# Fitting a minibinder to a nuclear transport factor 2 family protein

A tryptophan projects from a loop of the target, just after a pair of nearby aspartates, with further aromatic side chains on the neighboring strands. The target is a nuclear transport factor 2 family protein from the Terrabacteria group, and the binder is a 67-residue minibinder that meets this site with two helices. All structures here are computed, so every effect on binding is a prediction, not a measurement.

Target sequence: MSGRQQDRRMSEQHPGKPERTMIDTWIERYGRAWHDKDADGVAELFTEDATYAAHPVKEPHRGRAAIRAYWRQATATQSDLRLHFGRPVVDGDRVAVEWWATMDDPDWGPSRDDAAATMPGCLLLRFTDEGLCAGLREYWNVEFGRNVPAPVGWGE

Starting binder: PMTEEDVEFVRRLIRKYLFITGSDLEVFMELEDDGTLHVYFSDGTVLSSEDLTLAEFRQKILDYLNR

This is the structural model for those sequences.
């Protein structure tokens, strides 16, 4: 063992604990890929065998190809996305972060002539030491309209 | 009263939600002659448009789906 590794050895037998900057970069990339409807970019944020649970009790999407396909279909009708993330809560390789999305989406809007929707949600993420997500579970709601006020203190 | 176009618009909302959540819930829709739309879910739930506008009925369905 080299001397430079003795102080760091306890982390080599477990997935690394990503740095806060690495987490913030991942979240920024996730949001940018969402804005751009870049399903390939989303898939690259995950490990090859990652799980993506878009609903907490149903089978997750498994692997990059399934995540890519889900994202391509899920975002197909969205436009004019506005997306805000809350302050991440971090414990080791586990991260929780709220998101608040507003968009036009005729599948979600209240009528043919009003496609506006608001989607608040939360991501629960598990990271590798290389900064890829190995597991994602999300909880979300959808409301009609863009004028749904966020609760006081949201995202803090 | 609901039209056949309204039925399809309601179906799109339900189909999208069931897709995103990965739900295997089955849905059957019936439009009565008086324009009342009934939505039957395989869990036994029935939602009916009654005197609601399309927007109000889509909200009723969304509230059910969000529960």
């Amino acid at each position: 063992m080299s001397g430079r590794q003795q102080d760091r050895r306890m982390s080599e037998q477990h997935p690394g604990k990503p740095e806060r900057t690495m987490i913030d970069t991942w979240i920024e990339r996730y949001g940018r890929a969402w804005h751009d409807k870049d399903a390939d970019g989303v898939a690259e944020l995950f490990t090859e065998d990652a799980t993506y649970a878009a609903h907490p009790v149903k089978e997750p999407h498994r692997g990059r190809a399934a995540i890519r396909a889900y994202w391509r279909q899920a975002t197909a009708t969205q436009s004019d996305l506005r997306l805000h993330f809350g302050r991440p809560v971090v414990d080791g390789d586990r991260v929780a972060v709220e998101w608040w999305a507003t968009m036009d989406d005729p599948d979600w809007g209240p009528s043919r002539d009003d496609a506006a929707a608001t989607m608040p949600g939360c991501l629960l993420l598990r990271f590798t030491d290389e900064g890829l997500c190995a597991g994602l579970r999300e909880y979300w709601n959808v409301e009609f309209g863009r004028n749904v006020p966020a609760p006081v203190g949201w995202g803090e | 009263p609901m039209t056949e176009e309204d039925v399809e618009f309601v179906r799109r909302l339900i189909r999208k939600y069931l897709f995103i959540t990965g739900s295997d819930l089955e849905v059957f829709m019936e439009l009565e002659d008086d324009g009342t739309l009934h939505v039957y879910f395989s869990d036994g739930t029935v939602l009916s448009s009654e005197d609601l506008t399309l927007a109000e009925f889509r909200q009723k369905i969304l509230d059910y789906l969000n529960r």

The binder's first helix runs past the target's Arg112, Trp108, Trp140 and Tyr70, while its second lies along Pro110, Val142 and Phe144. Each trial makes one or two replacements in the current lead, the best binder so far.

## Trial 1

Does Gly22Ser improve predicted binding over the starting design? Yes, it does. In the loop after the binder's first helix, Gly22 only grazes the target's Lys58, whereas serine rests against it. The added side chain plausibly fills a small gap, although contacts also shift elsewhere: binder Arg12 gains a hydrogen bond to the backbone of target Pro106, and binder Glu5 loses its salt bridge to target Arg112. Ser22 is carried forward.

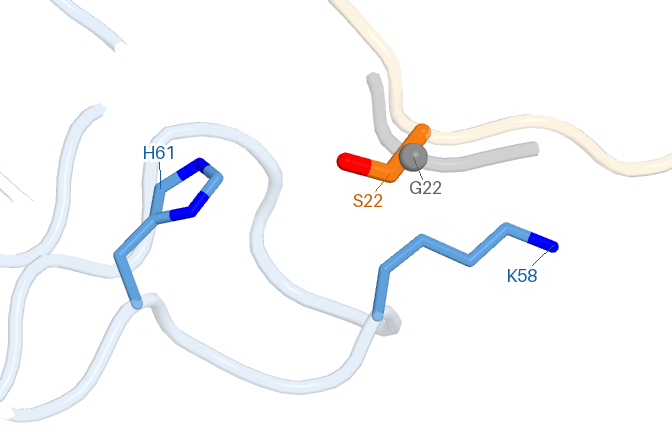
Gly22Ser beside the target's Lys58 and His61, with the old side chain gray, the new one orange and target residues blue. Dashes in these pictures mark polar contacts in a single prediction; the description keeps to bonds found in a majority of the models.

## Trial 2

Is a variant with Arg58Ile and Asn66His worth synthesizing, judging by predicted affinity? No, it is predicted to bind far worse. In the lead's second helix, Arg58 hydrogen-bonds to the backbone of target Asp107 and Gly109 and touches Phe144, while Asn66 bonds to the backbone of target Val142. The variant finds no reliable placement. Isoleucine cannot make arginine's side-chain hydrogen bonds, but either replacement could be responsible.

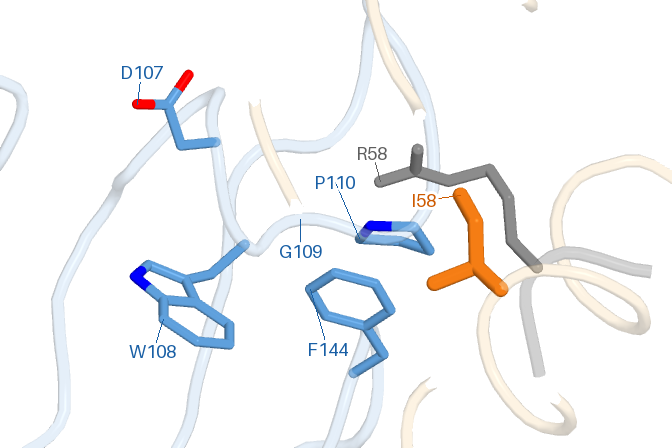
Arg58Ile with the target's Asp107, Trp108, Gly109, Pro110 and Phe144.

## Trial 3

Would you expect Phe9Gly with Lys60Ala to help the binder engage the target? No, the pair is predicted to hinder it. Phe9, on the first helix, lies against the target's Ser111 and Arg112, and glycine keeps no lasting contact. Position 60, on the second helix, has no steady hold on the target either way. Losing the ring and loosening the helix with glycine is the likelier cause, though it is not tested alone.

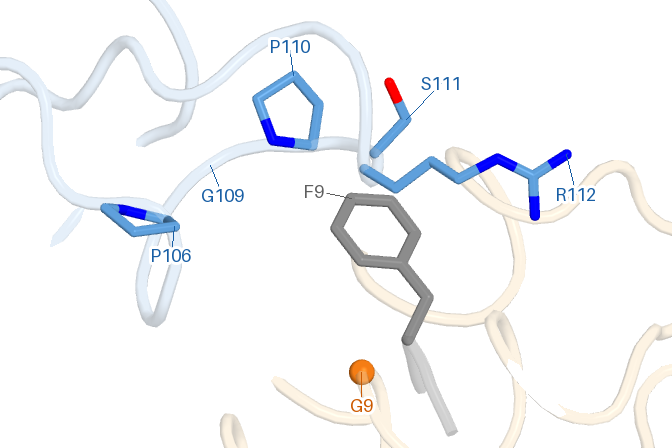
Phe9Gly near the target's Pro106, Gly109, Pro110, Ser111 and Arg112.

## Trial 4

Compared with the current lead, does Glu5Lys improve predicted binding? No, predicted binding declines sharply. Glu5, early in the first helix, hydrogen-bonds through its backbone to the target's Arg112. With lysine there, the complex cannot be modeled with confidence. Since lysine has the same backbone, the likelier problem is a positive charge placed beside the target's arginine.

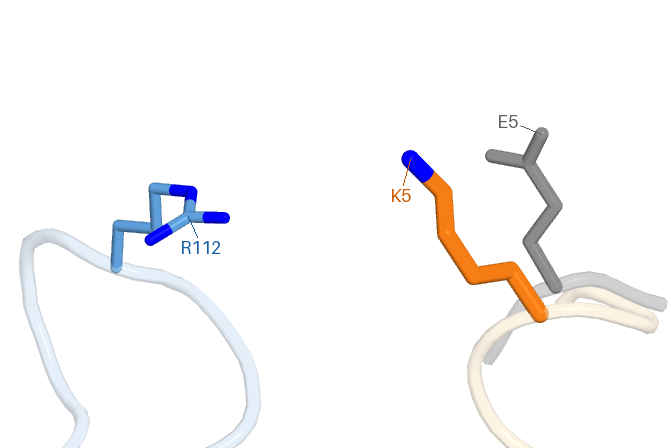
Glu5Lys beside the target's Arg112.

## Trial 5

Is Leu13Ile worth making if the goal is higher predicted affinity? No, it is expected to bind much worse. Leu13 reaches from the middle of the first helix to the target's Trp108 and Phe144, and the isoleucine variant has no dependable binding position. Both residues are hydrophobic and equal in size, which points to shape: isoleucine branches next to the backbone and may fit poorly between these rings.

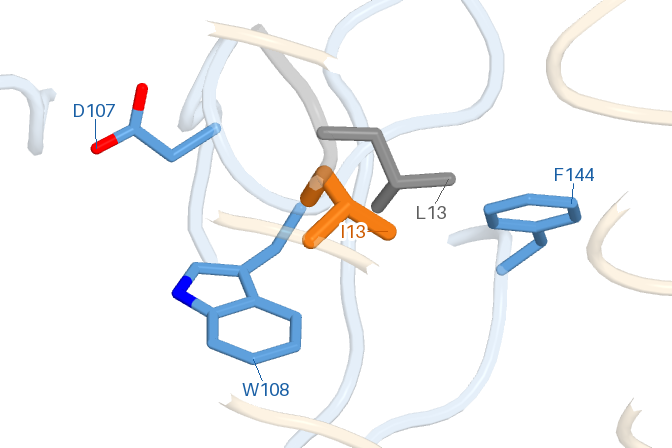
Leu13Ile with the target's Asp107, Trp108 and Phe144.

## Trial 6

Should Ile20Leu help the binder engage the target? Yes, it is predicted to help greatly. Near the end of the first helix, Ile20 touches the target's Trp108 and Trp140. Leucine keeps both, reaches Ala74 and forms a hydrogen bond from its backbone to Tyr70. Moving the branch outward apparently seats the residue better in this aromatic pocket. Leu20 joins the lead.

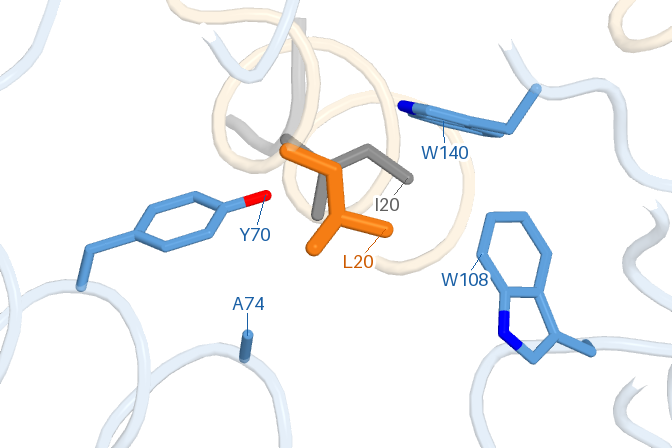
Ile20Leu among the target's Tyr70, Ala74, Trp108 and Trp140.

## Trial 7

Is Leu13Asn predicted to bind better than the current lead? No, the prediction is far worse. The leucine's contacts with the target's Trp108 and Phe144 give way to a complex with no settled arrangement. Asparagine resembles leucine in outline, but its polar amide is probably costly to bury against aromatic rings. Together with Leu13Ile, this suggests that both shape and hydrophobicity matter here.

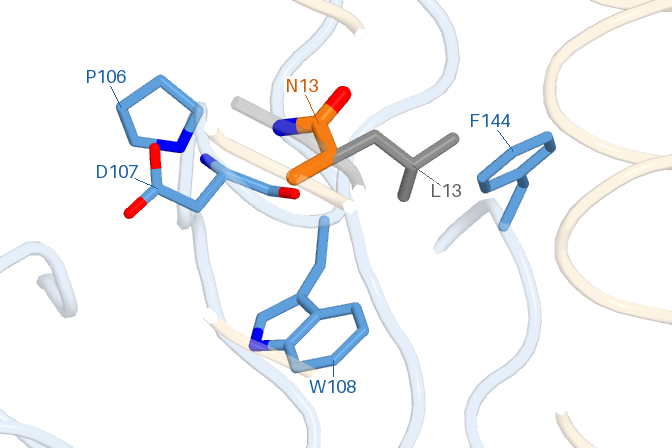
Leu13Asn with the target's Pro106, Asp107, Trp108 and Phe144.

## Trial 8

Would Tyr17Leu with Leu20His be worth synthesizing? No, binding is expected to be much weaker. In the lead, Tyr17 on the first helix spans the target's Trp108, Trp140 and Val142, and Leu20 fills the adjoining pocket a turn later. The variant cannot be placed reliably. Shrinking one side chain and making the other polar may disrupt a shared hydrophobic patch, but this trial cannot apportion the loss.

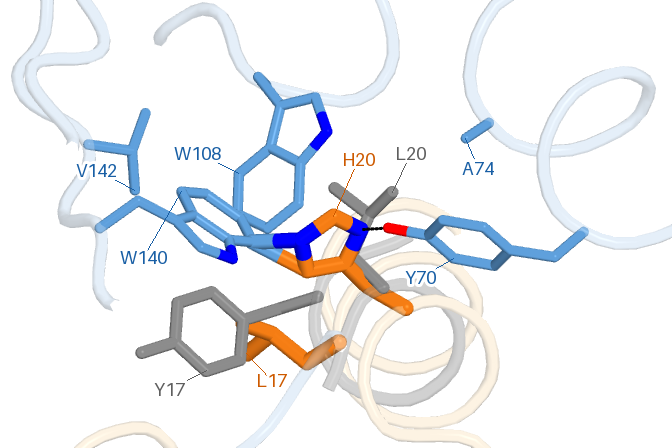
Tyr17Leu and Leu20His with the target's Tyr70, Ala74, Trp108, Trp140 and Val142.

## Trial 9

Would you expect Thr21Ser to aid engagement? Yes, the prediction is that it helps. At the end of the first helix, Thr21 touches the target's His55 and Trp140, while serine touches only Trp140. A lost contact does not explain the gain, though removing the methyl group might relieve crowding. Ser21 is kept.

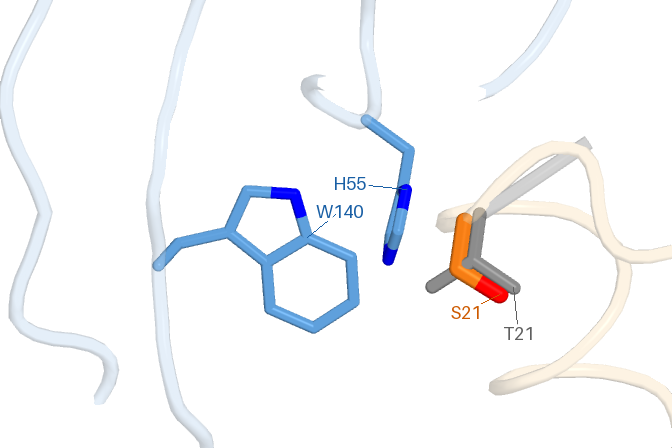
Thr21Ser beside the target's His55 and Trp140.

## Trial 10

Against the current lead, do Leu13Phe and Asn66Gln improve computed binding? Yes, predicted binding improves. Phe13 meets the target's Trp108 and Phe144 as leucine did, now with a ring of its own. At the end of the second helix, Gln66 keeps the hydrogen bond to the backbone of target Val142 and trades one to Asn141 for close contact with both residues.

Binder Phe9 also shifts onto the target's Trp108, Gly109 and Pro110, while the binder's polar links to Arg112 lapse. A fuller aromatic cluster could explain the gain, but neither replacement can be credited alone. Both are carried forward.

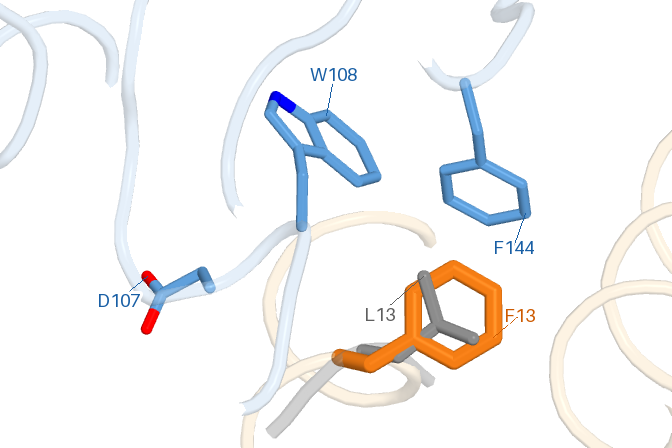
Leu13Phe with the target's Asp107, Trp108 and Phe144.

## Trial 11

Do the predictions make the variant with Phe9Glu and Gln59Asn worth synthesizing? No, it is predicted to bind worse. Glu9 stays against the target's Gly109 and Pro110 but loses the phenylalanine's contact with Trp108. On the second helix, the shorter Asn59 scarcely reaches target Phe144, against which Gln59 rests. Binder Arg12 also loses its salt bridge to target Asp107. Both replacements uncover aromatic surface, so either may contribute.

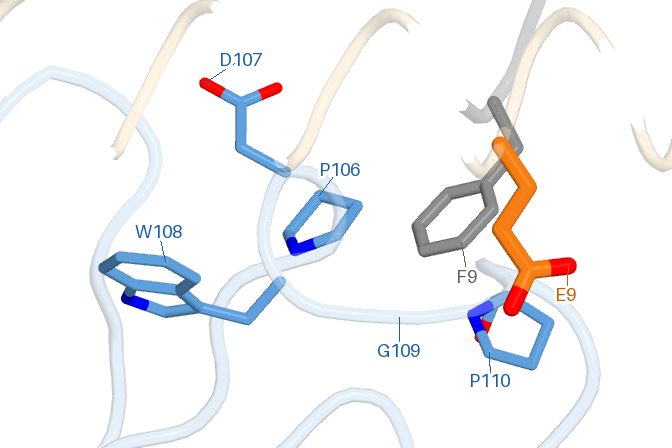
Phe9Glu along the target's Pro106, Asp107, Trp108, Gly109 and Pro110.

## Trial 12

Would Phe19Leu help the binder engage the target? No, predicted engagement seems unaffected. Phe19, late in the first helix, covers Tyr70, Gln73 and Ala74 on a target helix. Leucine retains only Gln73, while binder Ser21 picks up target His55. The ring's extra reach seems to add little, or its loss is offset. The lead keeps Phe19.

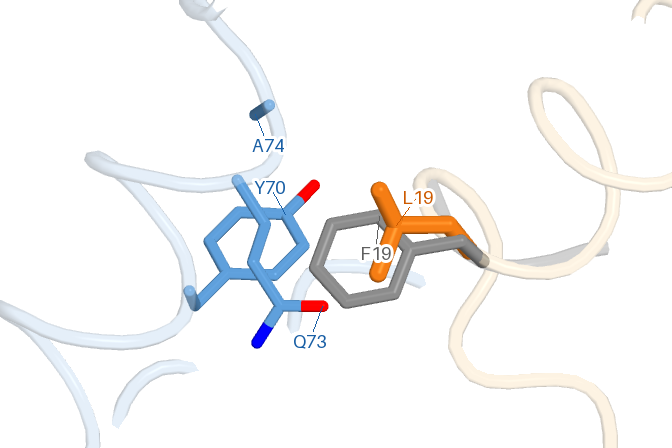
Phe19Leu against the target's Tyr70, Gln73 and Ala74.

## Trial 13

Is Ser22Thr expected to bind better than the current lead? No, predicted binding is on a par. Both residues lean on the target's Lys58 from the binder's loop, and threonine's methyl group finds no new partner. A small side chain appears sufficient here, and Ser22 stays.

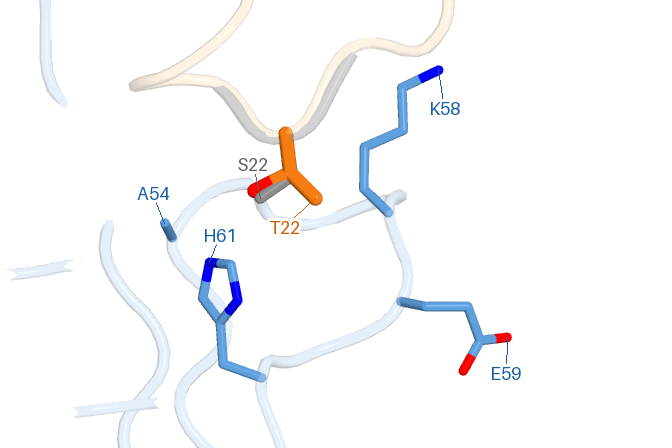
Ser22Thr near the target's Ala54, Lys58, Glu59 and His61.

## Trial 14

Is Lys16Glu worth synthesizing on the strength of its computed affinity? No, it is expected to bind far worse. From the first helix, Lys16 forms salt bridges with the target's Asp105 and Asp107, hydrogen-bonds to Thr77 and lays its chain along Trp108. The glutamate variant yields no trustworthy complex. Reversing the charge removes the salt bridges and probably adds repulsion from the aspartates.

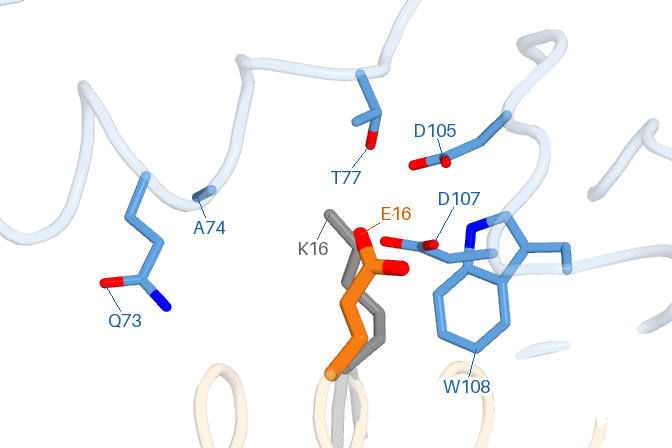
Lys16Glu, laid onto the earlier design's pose, near the target's Thr77, Asp105, Asp107 and Trp108.

## Trial 15

Would you expect Leu20His on its own to help? No, it should hinder engagement severely, according to the prediction. Histidine still touches the target's Ala74, Trp108 and Trp140 and hydrogen-bonds to Tyr70, so its contacts alone do not explain the drop. A flat, polar ring may suit this pocket poorly, and farther away binder Phe9 slips from target Trp108 toward Arg112. This replacement could account for much of the loss in trial 8, leaving the effect of Tyr17Leu unknown.

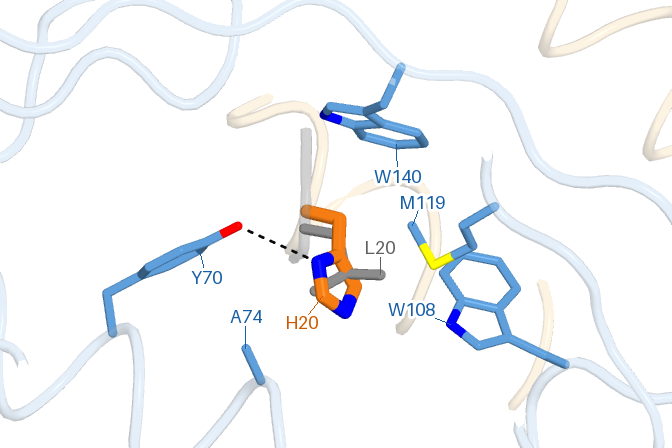
Leu20His among the target's Tyr70, Ala74, Trp108, Met119 and Trp140.

## Trial 16

Compared with the current lead, does Gln59Arg improve modeled binding? No, predicted binding declines. Arginine keeps the glutamine's contact with the target's Phe144 and adds a salt bridge to Glu143, so the contacts do not account for the result. An exposed salt bridge may simply earn too little to pay for immobilizing a long side chain.

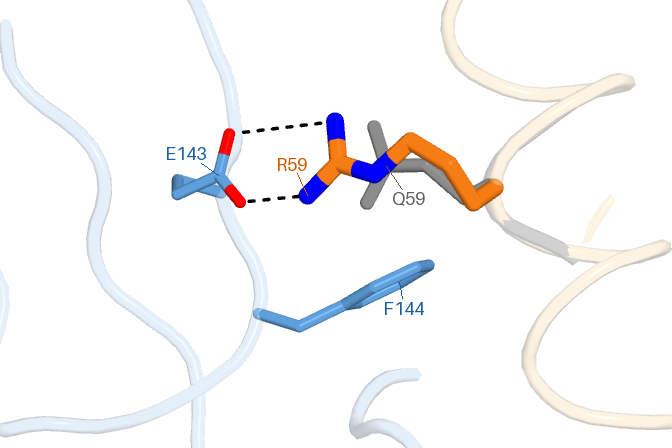
Gln59Arg beside the target's Glu143 and Phe144.

## Trial 17

Is Lys16Met a variant worth making? No, it is predicted to bind much worse. Methionine is long and flexible enough to mimic the lysine's chain along target Trp108, but it cannot form salt bridges with Asp105 and Asp107, and no convincing binding position emerges. Since a neutral residue fares badly just as an acidic one does, the positive charge itself appears necessary.

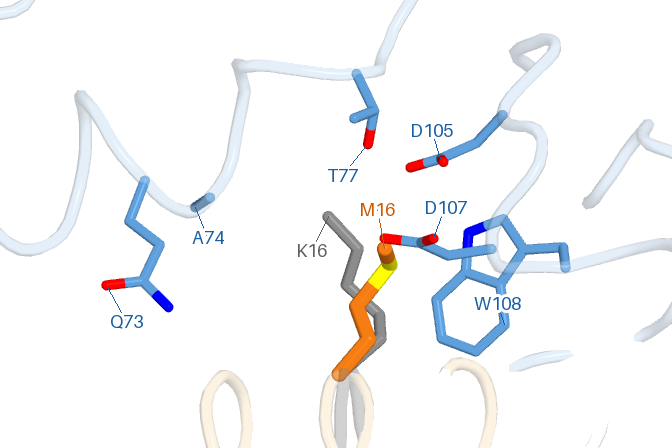
Lys16Met, laid onto the earlier design's pose, near the target's Thr77, Asp105, Asp107 and Trp108.

## Trial 18

Should Arg12Ile with Arg58Leu help the binder engage the target? No, the pair is predicted to hinder it badly. On the first helix, Arg12 forms a salt bridge with target Asp107 and a hydrogen bond to the backbone of Pro106. On the second, Arg58 pairs with target Asp114, bonds to the backbone of Trp108 and touches Phe144. The variant's placement is uncertain. Hydrophobic side chains cannot supply those polar links, though neither arginine is tested separately.

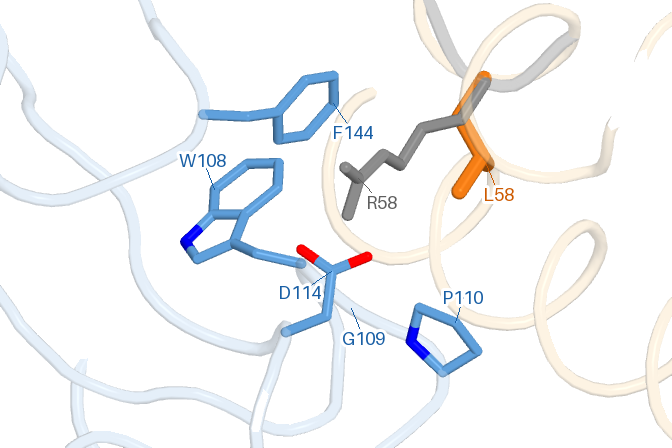
Arg58Leu, laid onto the earlier design's pose, near the target's Trp108, Gly109, Pro110, Asp114 and Phe144.

## What the target wants from a binder

The best design is the lead from trial 10, carrying Leu13Phe, Ile20Leu, Thr21Ser, Gly22Ser and Asn66Gln. Its interface is modeled with confidence, and it is predicted to bind far better than the starting design.

Final binder: PMTEEDVEFVRRFIRKYLFLSSSDLEVFMELEDDGTLHVYFSDGTVLSSEDLTLAEFRQKILDYLQR

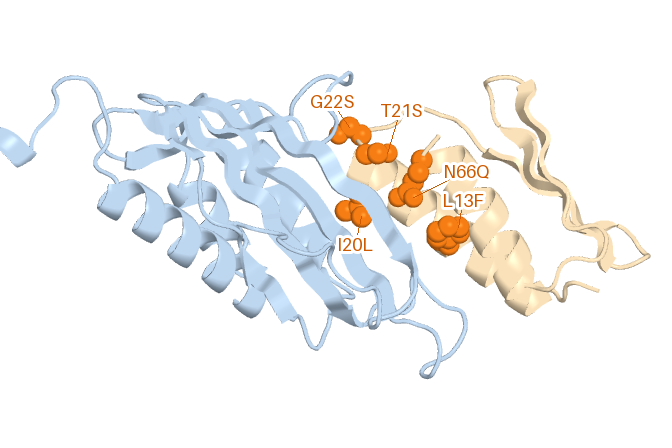
The final complex, with the target pale blue, the binder pale orange and side chains that differ from the start shown as orange spheres.

The predictions favor a hydrophobic core against the target's Trp108, Trp140 and Phe144. Binder position 20 prefers leucine to isoleucine or histidine, and position 13 takes phenylalanine or leucine but not isoleucine or asparagine. Phe9 and Tyr17 extend this core and look worth keeping, although each is changed only alongside another residue.

Around the core, the predictions favor positive charges facing the target's acidic loop. The evidence is clearest for binder Lys16, opposite target Asp105 and Asp107, while support for binder Arg12 and Arg58 comes from paired replacements. Added positive charge is not favored everywhere, since lysine at binder position 5 and arginine at 59 both lower predicted binding.

At the edges, the predictions favor serine at binder position 21, serine or threonine at 22 and glutamine at 59, with glutamine at 66 favored in combination with Phe13. Position 19 accepts phenylalanine or leucine. Above all, the predictions argue against polar side chains or branching next to the backbone at positions 13 and 20, and against giving up the charge of Lys16.